The target was the ribosomal silencing factor RsfS.

Target sequence: MEQTHDTERIRDHQRHPKTIARWCAEGMIEKKAKDIVIMDIRGLTDIADFFVVCSADSDTQLRAIADSVMDTMREYDIKPYRTEGWQGEQWIILDFVEVVVHVFYKEARDFYKIERIWSDAKIETVVDTAGSHATSSEE

Starting minibinder sequence: NNLTEEEKKRLVRVKLRQKFLKEFKKAFKLKAEGIGYKTEDDAIEALRKFNEKLRKEFKEAMK

In silico complex, binder last:
């Protein structure tokens, strides 16, 4: 519905931004994204609460990871406000308003070093549980 | 017709983020081409200053 375009996509889903960030990371894990981090940038900027960042080893994986994040968020009934970067094969951005997902091709991440912009950000590393990390607690 | 304060805030955040990301990509593209910033530290410091400008714009927009 065109009348729901920006208004529906900006509507407050009433979910905590940290929870949205973790769900995005789940989608990244599903497609074996590497070096997944959640950056807490609250108080450091007004442009977002969290950046969720990961690396892909190929352009095919880059798109697969981004699609997986969107599929995961759709299961929670959340659509991105906008997306970009699908054509460039270097850096896909999925904008969930308070949470912004950054899927980088590995060399692009090393080039841009987006984590360095806010050196005071609290950074959480998310571990892939599919083969190497099972939480000591129940899953 | 009237946006809630939360809707206004979220729309402003999205617009400012687009400005930030555009400036971020530009700064690192110019660095890669050998034009502009001498080091990545200089580019990062410039982007931090740009972020502070955007924080001021956010305050103005929310007045």
């Amino acid at each position: 519905m065109e009348q729901t375009h920006d208004t529906e996509r900006i509507r407050d889903h009433q979910r905590h931004p940290k929870t949205i960030a973790r769900w995005c990371a789940e989608g990244m894990i599903e497609k074996k994204a590497k070096d997944i981090v959640i950056m807490d940038i609250r108080g450091l900027t007004d442009i977002a609460d969290f950046f969720v960042v990961c690396s892909a080893d190929s352009d095919t994986q880059l798109r697969a990871i981004a699609d997986s994040v969107m599929d995961t968020m759709r299961e929670y009934d959340i659509k991105p406000y906008r997306t970009e970067g699908w054509q460039g094969e270097q850096w896909i951005i999925l904008d969930f308003v308070e949470v912004v997902v950054h899927v980088f091709y590995k060399e692009a991440r090393d080039f841009y070093k987006i984590e360095r912009i806010w050196s005071d950000a609290k950074i959480e590393t998310v571990v892939d549980t599919a083969g190497s990390h099972a939480t000591s607690s129940e899953e | 017709n009237n946006l809630t304060e939360e809707e206004k805030k979220r729309l402003v955040r999205v617009k400012l983020r687009q400005k930030f990301l555009k400036e971020f990509k530009k700064a690192f593209k110019l660095k890669a081409e050998g034009i502009g910033y001498k080091t990545e530290d200089d580019a990062i410091e410039a982007l931090r200053k740009f972020n502070e400008k955007l924080r001021k714009e956010f305050k103005e927009a929310m007045k």

Nothing here was measured: the structures and the outcomes alike came from a structure prediction model.

The first trial combined R13->V and I44->K in the binder. R13, on helix 1, had formed a salt bridge with target D49 and hydrogen bonds to the backbone of D46 and A48, while I44, on helix 2, had rested against target R116 and I117. Predicted binding was weaker, and the starting design was kept. V13 reached only target I47, K44 touched only target R116, and binder L47 and R48 lost nearby contacts. Either the shorter side chain or the charge beside a hydrophobic patch could have been responsible.

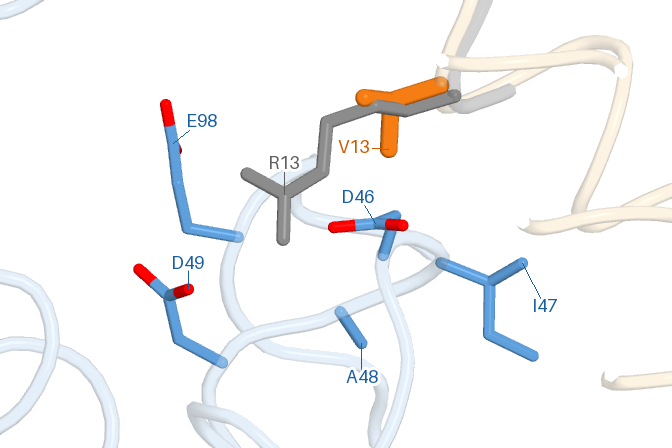
R13->V, with the old side chain in gray, the new one in orange, and target D46, I47, A48, D49 and E98 in blue. These views use one predicted model apiece and draw its polar contacts as dashes; the description keeps to bonds found in a majority of the models.

Trial 2 made E6->L, replacing a helix 1 glutamate that sat close to the like charge of target E98. The substitution was predicted to be neutral and was not retained. Leucine removed that pairing and touched target D12, which suggested that the repulsion had cost little.

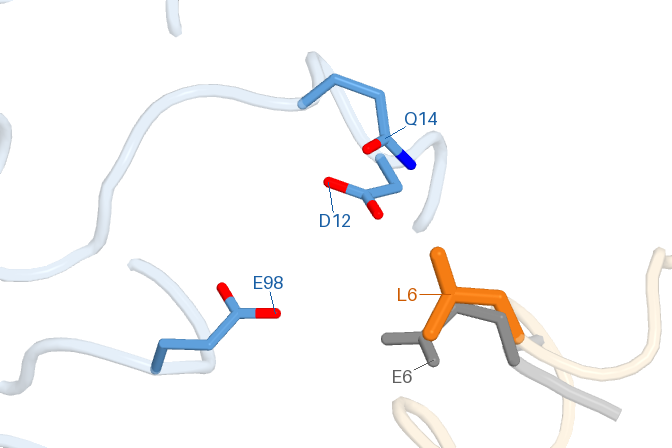
E6->L beside target D12, Q14 and E98.

In trial 3, R13->M came with V14->I. The arginine had made its polar contacts around target D46 to D49, and the valine had leaned on target I10, Y81 and V97. The calculation favored the pair, which became the best design so far. M13 lay across target I47, A48, V97 and E98, and I14 kept Y81 and V97. A flexible, nonpolar chain may have suited this largely hydrophobic spot better than a charge, although neither substitution was tested alone.

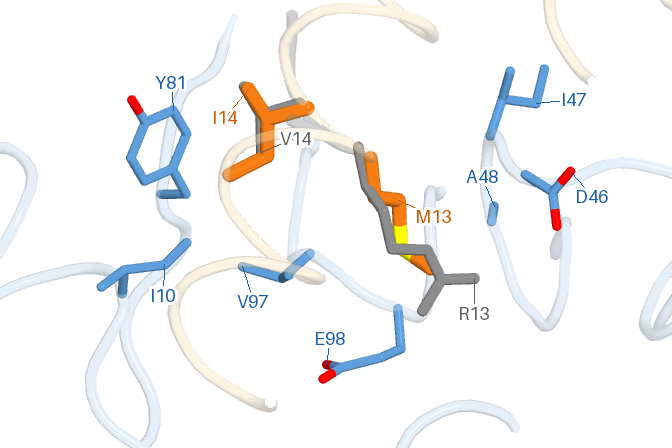
R13->M and V14->I among target I10, D46, I47, A48, Y81, V97 and E98.

Trial 4 introduced L47->E on binder helix 2, where the leucine had sat against target I117. The predicted loss was large, and the variant was dropped. The model could no longer place the binder with confidence, so there were no new contacts to interpret. The likely difficulty was the cost of stripping water from a carboxylate to set it against a hydrocarbon side chain.

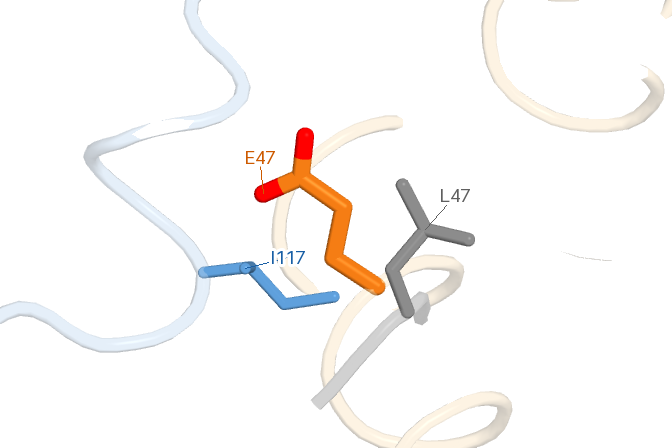
L47->E next to target I117.

Trial 5 shortened a helix 2 acid with E40->D. The glutamate had formed salt bridges with target K113 and R116. This variant was predicted to bind better and was carried forward. D40 stayed against K113 and kept that salt bridge, but lacked the one to R116 in this structure, so the contacts did not explain the gain.

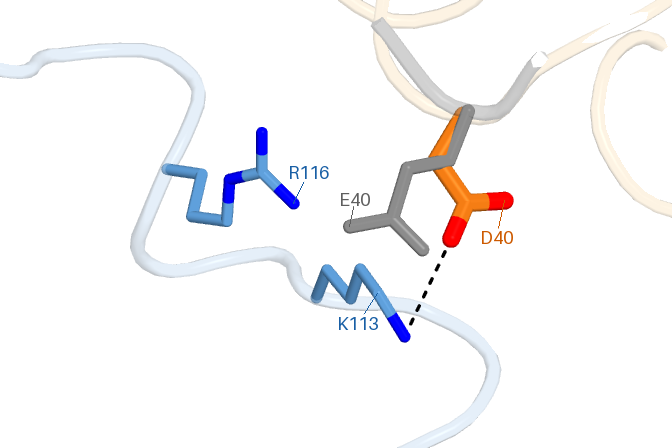
E40->D with target K113 and R116.

Trial 6 paired F28->N with N51->S. Binder F28 had lain against target F111 and Y112, and N51 had hydrogen-bonded to target T45 and the backbone of L44. Predicted binding was essentially unchanged, and neither substitution was kept. N28 touched the same aromatic residues, whereas S51 only grazed target T45 and W118. Binder K31 picked up target F111, including a backbone hydrogen bond, which may have offset contacts lost elsewhere.

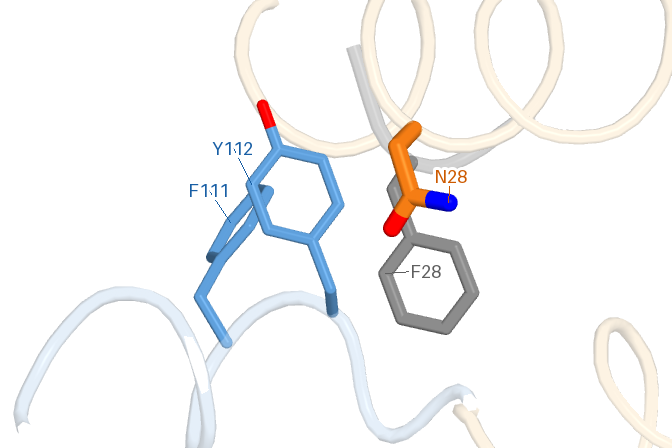
F28->N against target F111 and Y112.

Trial 7 made R10->E and L21->S on helix 1. R10 had hydrogen-bonded to the backbone of target I10 and R11 and formed a salt bridge with E98, while L21 had touched target W91. The pair was strongly disfavored by the calculation and was set aside. E10 lost the hydrogen bonds and put a negative charge beside target E98, and S21 left W91 and merely brushed target E84. The charge reversal was a plausible cause, but its effect could not be separated from the loss of packing on W91.

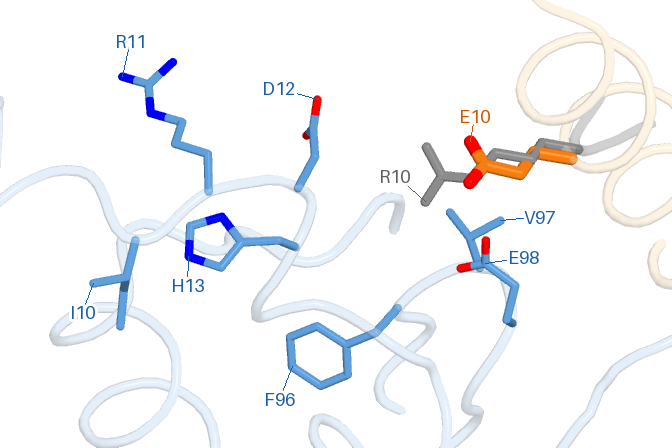
R10->E near target I10, R11, D12, H13, F96, V97 and E98.

Trial 8 tested R55->Q. This helix 2 arginine had hydrogen-bonded to the backbone of target G43, lain along L44 and T45, and formed a salt bridge with D46. The calculation showed no real preference, so arginine stayed. Glutamine retained only the contact with T45. Perhaps the polar interactions here had been worth little more than those the same groups could make with water.

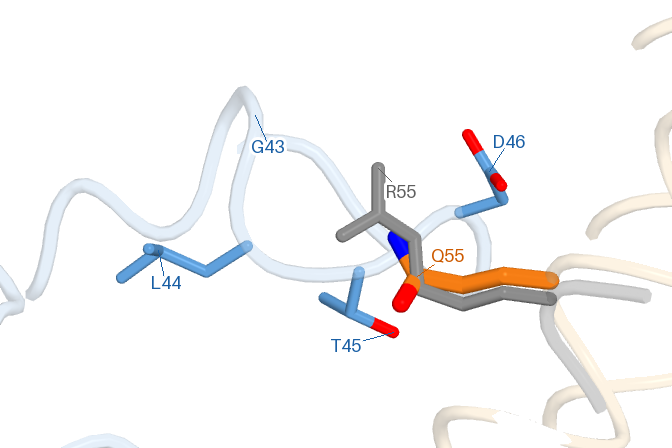
R55->Q along target G43, L44, T45 and D46.

In trial 9, F24->D was combined with N51->L. Binder F24 had nestled among target W91, Y112, I114 and I117, and N51 had supplied its hydrogen bonds to target L44 and T45. The combination was predicted to be highly deleterious and was discarded. No reliable bound arrangement emerged. A charge in a hydrophobic cluster and a leucine side chain unable to hydrogen-bond were both credible causes.

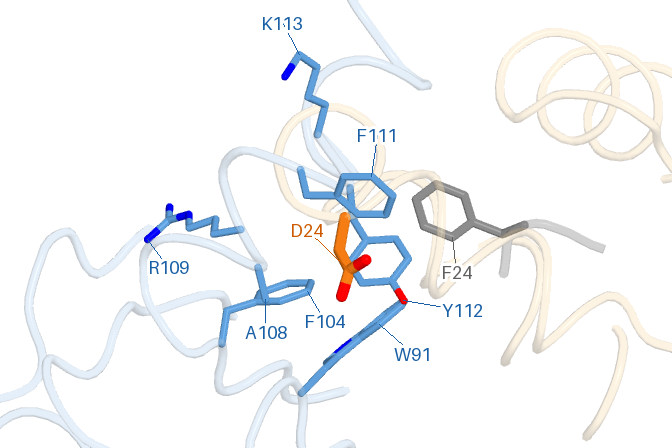
F24->D, with the variant laid onto the earlier design's pose, near target W91, F104, F111, Y112 and K113.

Trial 10 enlarged a helix 1 residue with L11->W, where the leucine had touched target I10. The variant was predicted to bind about as well as the best design so far and was not adopted. The tryptophan lay against target Y81 instead, and binder R10 lost its hold on target I10. One patch of contact seemed to have been traded for another.

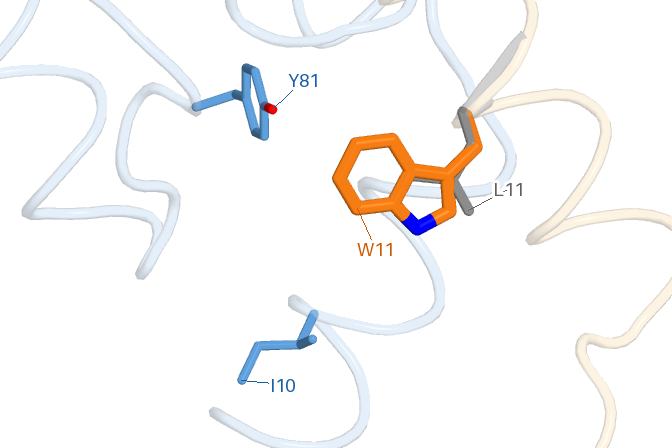
L11->W with target I10 and Y81.

Trial 11 made F24->Q alone, removing the ring that had sat among target W91, Y112, I114 and I117. The result was a predicted gain, and this became the best design so far. Q24 hydrogen-bonded to the backbone of target Y112 and still touched I117. Binder K25 also reached Y112, and binder F28 and I44 met target K113. Being uncharged and longer than the aspartate tried earlier, glutamine may have been able to satisfy a backbone group without burying a charge.

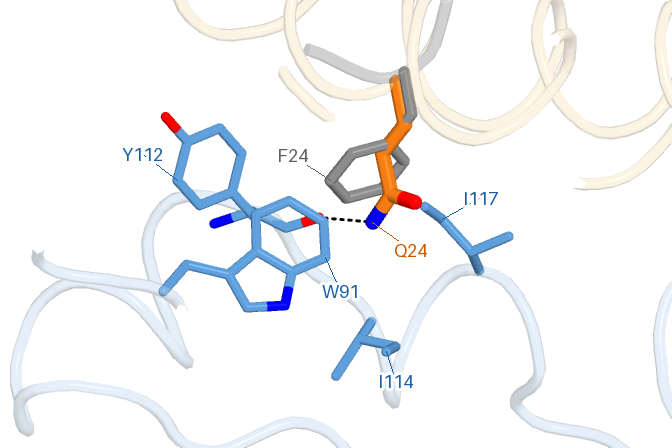
F24->Q among target W91, Y112, I114 and I117.

Trial 12 lengthened an amide with N51->Q. The asparagine had hydrogen-bonded to target T45 and the L44 backbone and, in this design, also touched target W118. The variant was predicted to bind worse, so asparagine remained. Q51 made the same contacts, and binder R55 even gained a hydrogen bond to the L44 backbone. The contacts therefore offered no explanation, though the extra methylene may have been awkward to accommodate.

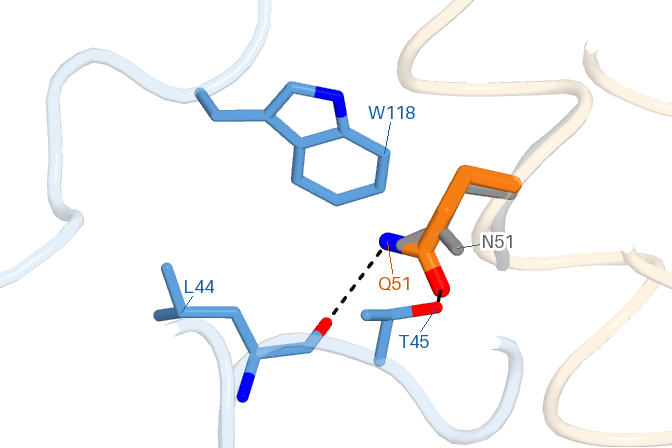
N51->Q beside target L44, T45 and W118.

Trial 13 brought together F28->W and N51->H. F28 had lain over target F111, Y112 and K113, and N51 had engaged target L44, T45 and W118. Predicted binding was much weaker, and the pair was rejected. W28 kept its partners and added a hydrogen bond to the Y112 backbone, while H51 kept the hydrogen bond to T45 but lost that to L44. Crowding at position 51 would have fitted the glutamine result, but the tryptophan might also have contributed, since nearby binder Q24 lost contact with target I117.

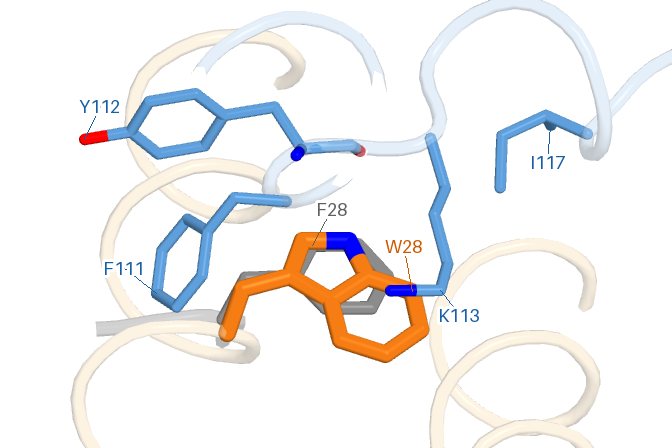
F28->W with target F111, Y112, K113 and I117.

Trial 14 made D40->A. By this stage the binder's aspartate had salt bridges with target K113 and R116. The substitution was predicted to be deleterious and was not kept. Alanine still touched K113 but could not pair with a charge, which pointed to the value of an acid facing this basic patch.

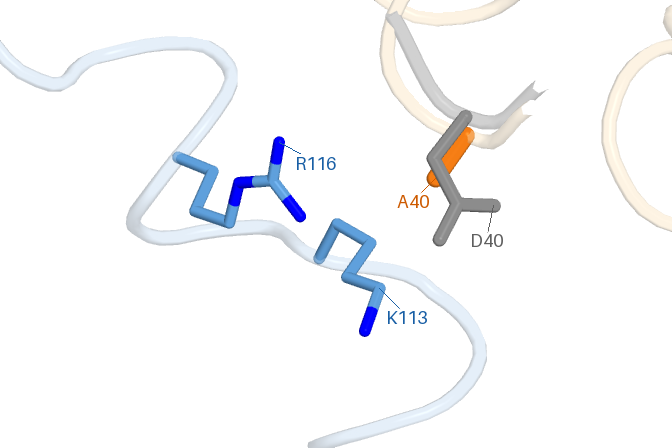
D40->A facing target K113 and R116.

Trial 15 combined M13->I with L47->V. Binder M13 had spanned target I47, A48, V97 and E98, and binder L47 had met target I117. The calculation disfavored the pair, leaving the best design so far in place. V47 still touched I117, but I13 reached only target I47, just as valine had at that position. Beta-branched side chains seemed to lack the reach needed at position 13, although a cost from shortening residue 47 could not be excluded.

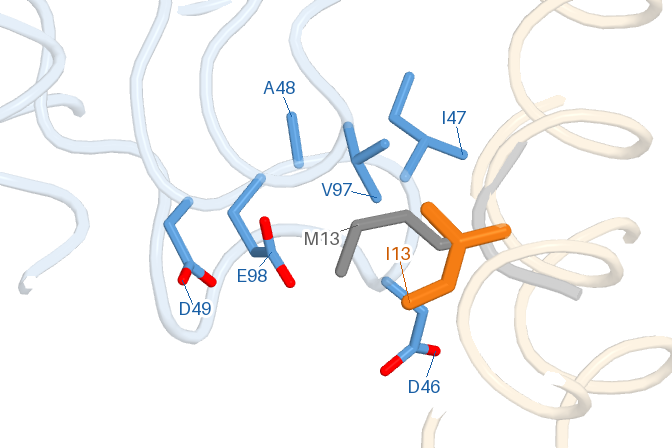
M13->I among target D46, I47, A48, D49, V97 and E98.

Trial 16 added a hydroxyl with F58->Y, near the end of helix 2, where the ring had rested on target D46. There was neither a predicted gain nor a loss, and phenylalanine was retained. Tyrosine made the same contact, and its hydroxyl apparently found no partner on the target.

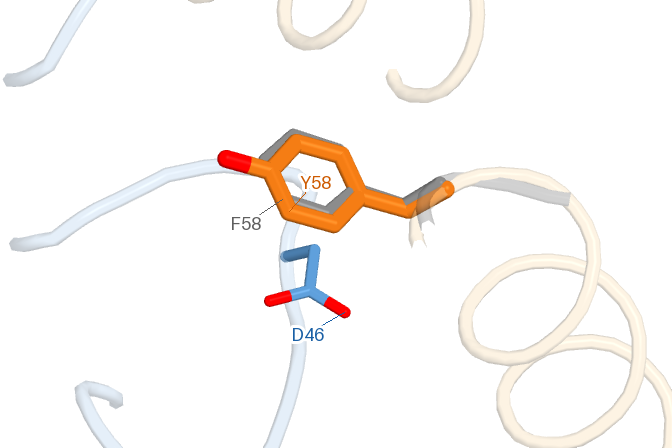
F58->Y next to target D46.

Trial 17 exchanged one base for another with R17->K. This helix 1 arginine had formed a salt bridge with target D95, hydrogen-bonded to the backbone of I47 and V97, and touched V100. The substitution was predicted to be neutral and was not carried forward. Lysine lost the hydrogen bond to I47 but preserved the salt bridge and the bond to V97, so a positive charge on a long chain appeared sufficient.

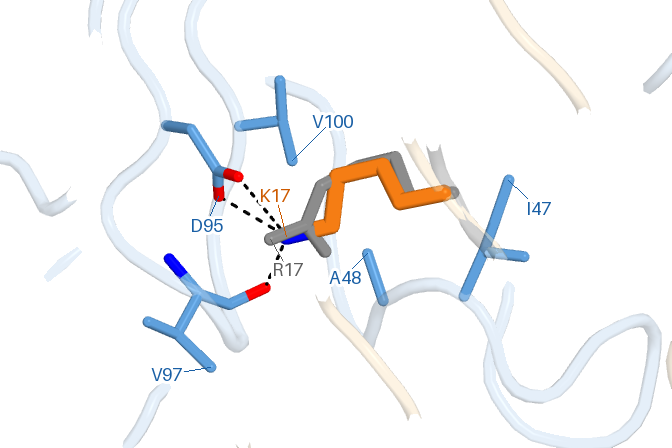
R17->K among target I47, A48, D95, V97 and V100.

Trial 18 made I14->W and F20->I on helix 1. I14 had sat against target Y81 and V97, and F20 against target I47 and W118. The outcome was a predicted loss, and neither was kept. W14 touched target Y81 and R82 but not V97, I20 no longer reached W118, and binder R10 lost its salt bridge with target E98. Too much bulk at position 14, too little at 20, or both could have accounted for it.

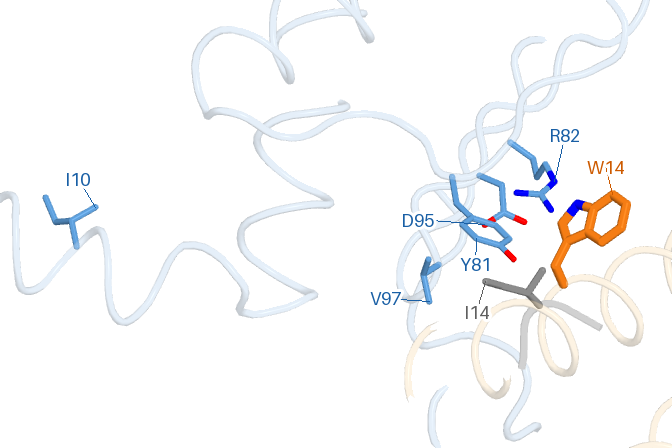
I14->W near target I10, Y81, R82, D95 and V97.

Trial 19 paired Q24->F with F28->N. Q24 had hydrogen-bonded to the backbone of target Y112 and touched I117, and F28 had covered target F111, Y112 and K113. The variant was predicted to bind worse and was not adopted. F24 returned to its hydrophobic cluster at the expense of the hydrogen bond, and N28 lost K113. Reversing the substitution from trial 11 was the likelier cause, since F28->N had earlier been part of a neutral pair, but this trial did not separate them.

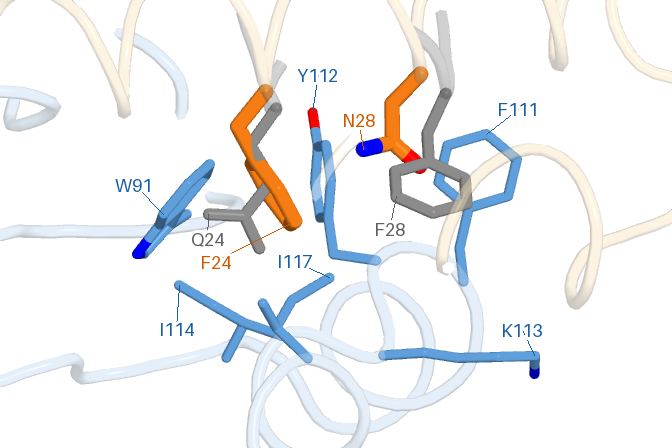
Q24->F and F28->N with target W91, F111, Y112, K113, I114 and I117.

The best design overall was the one from trial 11, carrying R13->M, V14->I, F24->Q and E40->D. It was predicted to bind far better than the starting design, and its interface was modelled with confidence.

Final sequence: NNLTEEEKKRLVMIKLRQKFLKEQKKAFKLKAEGIGYKTDDDAIEALRKFNEKLRKEFKEAMK

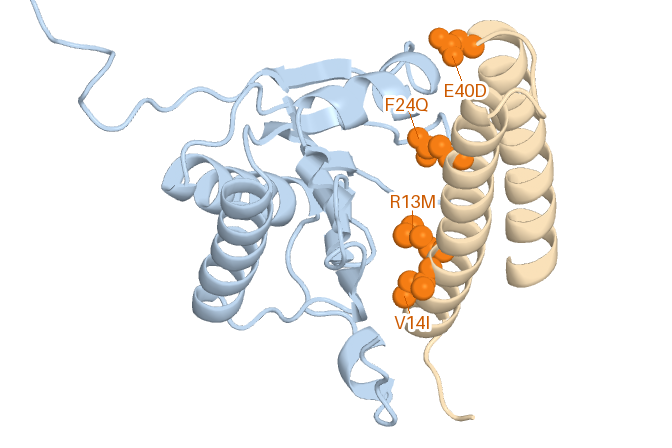
The whole final complex, with the target in pale blue, the binder in pale orange, and the side chains that differ from the start as orange spheres.

On binder helix 1, the predictions favored positive charges facing the target's acids: arginine at position 10 for E98, and arginine or lysine at 17 for D95. Between them, they preferred methionine at 13 together with isoleucine at 14, covering target I47, Y81 and V97. Binder F20, L21 and F28 supplied hydrophobic contact with target W118, W91 and the F111 loop, respectively, though none was varied alone. At 24, a glutamine able to reach the backbone of target Y112 was favored over phenylalanine.

On helix 2, the predictions favored aspartate at 40 facing target K113 and R116, nonpolar residues at 44 and 47 against target I117, and a small polar residue at 51 beside target T45. Binder positions 6, 11, 55 and 58 tolerated the substitutions tried there. The clearest things to avoid were an acid at binder position 47, removal of the acid at 40, and a larger side chain at 51. Acids at 10 or 24, lysine at 44, beta-branched residues at 13 and tryptophan at 14 or 28 also appeared in disfavored designs, but only alongside a second substitution, so the case against each was less certain.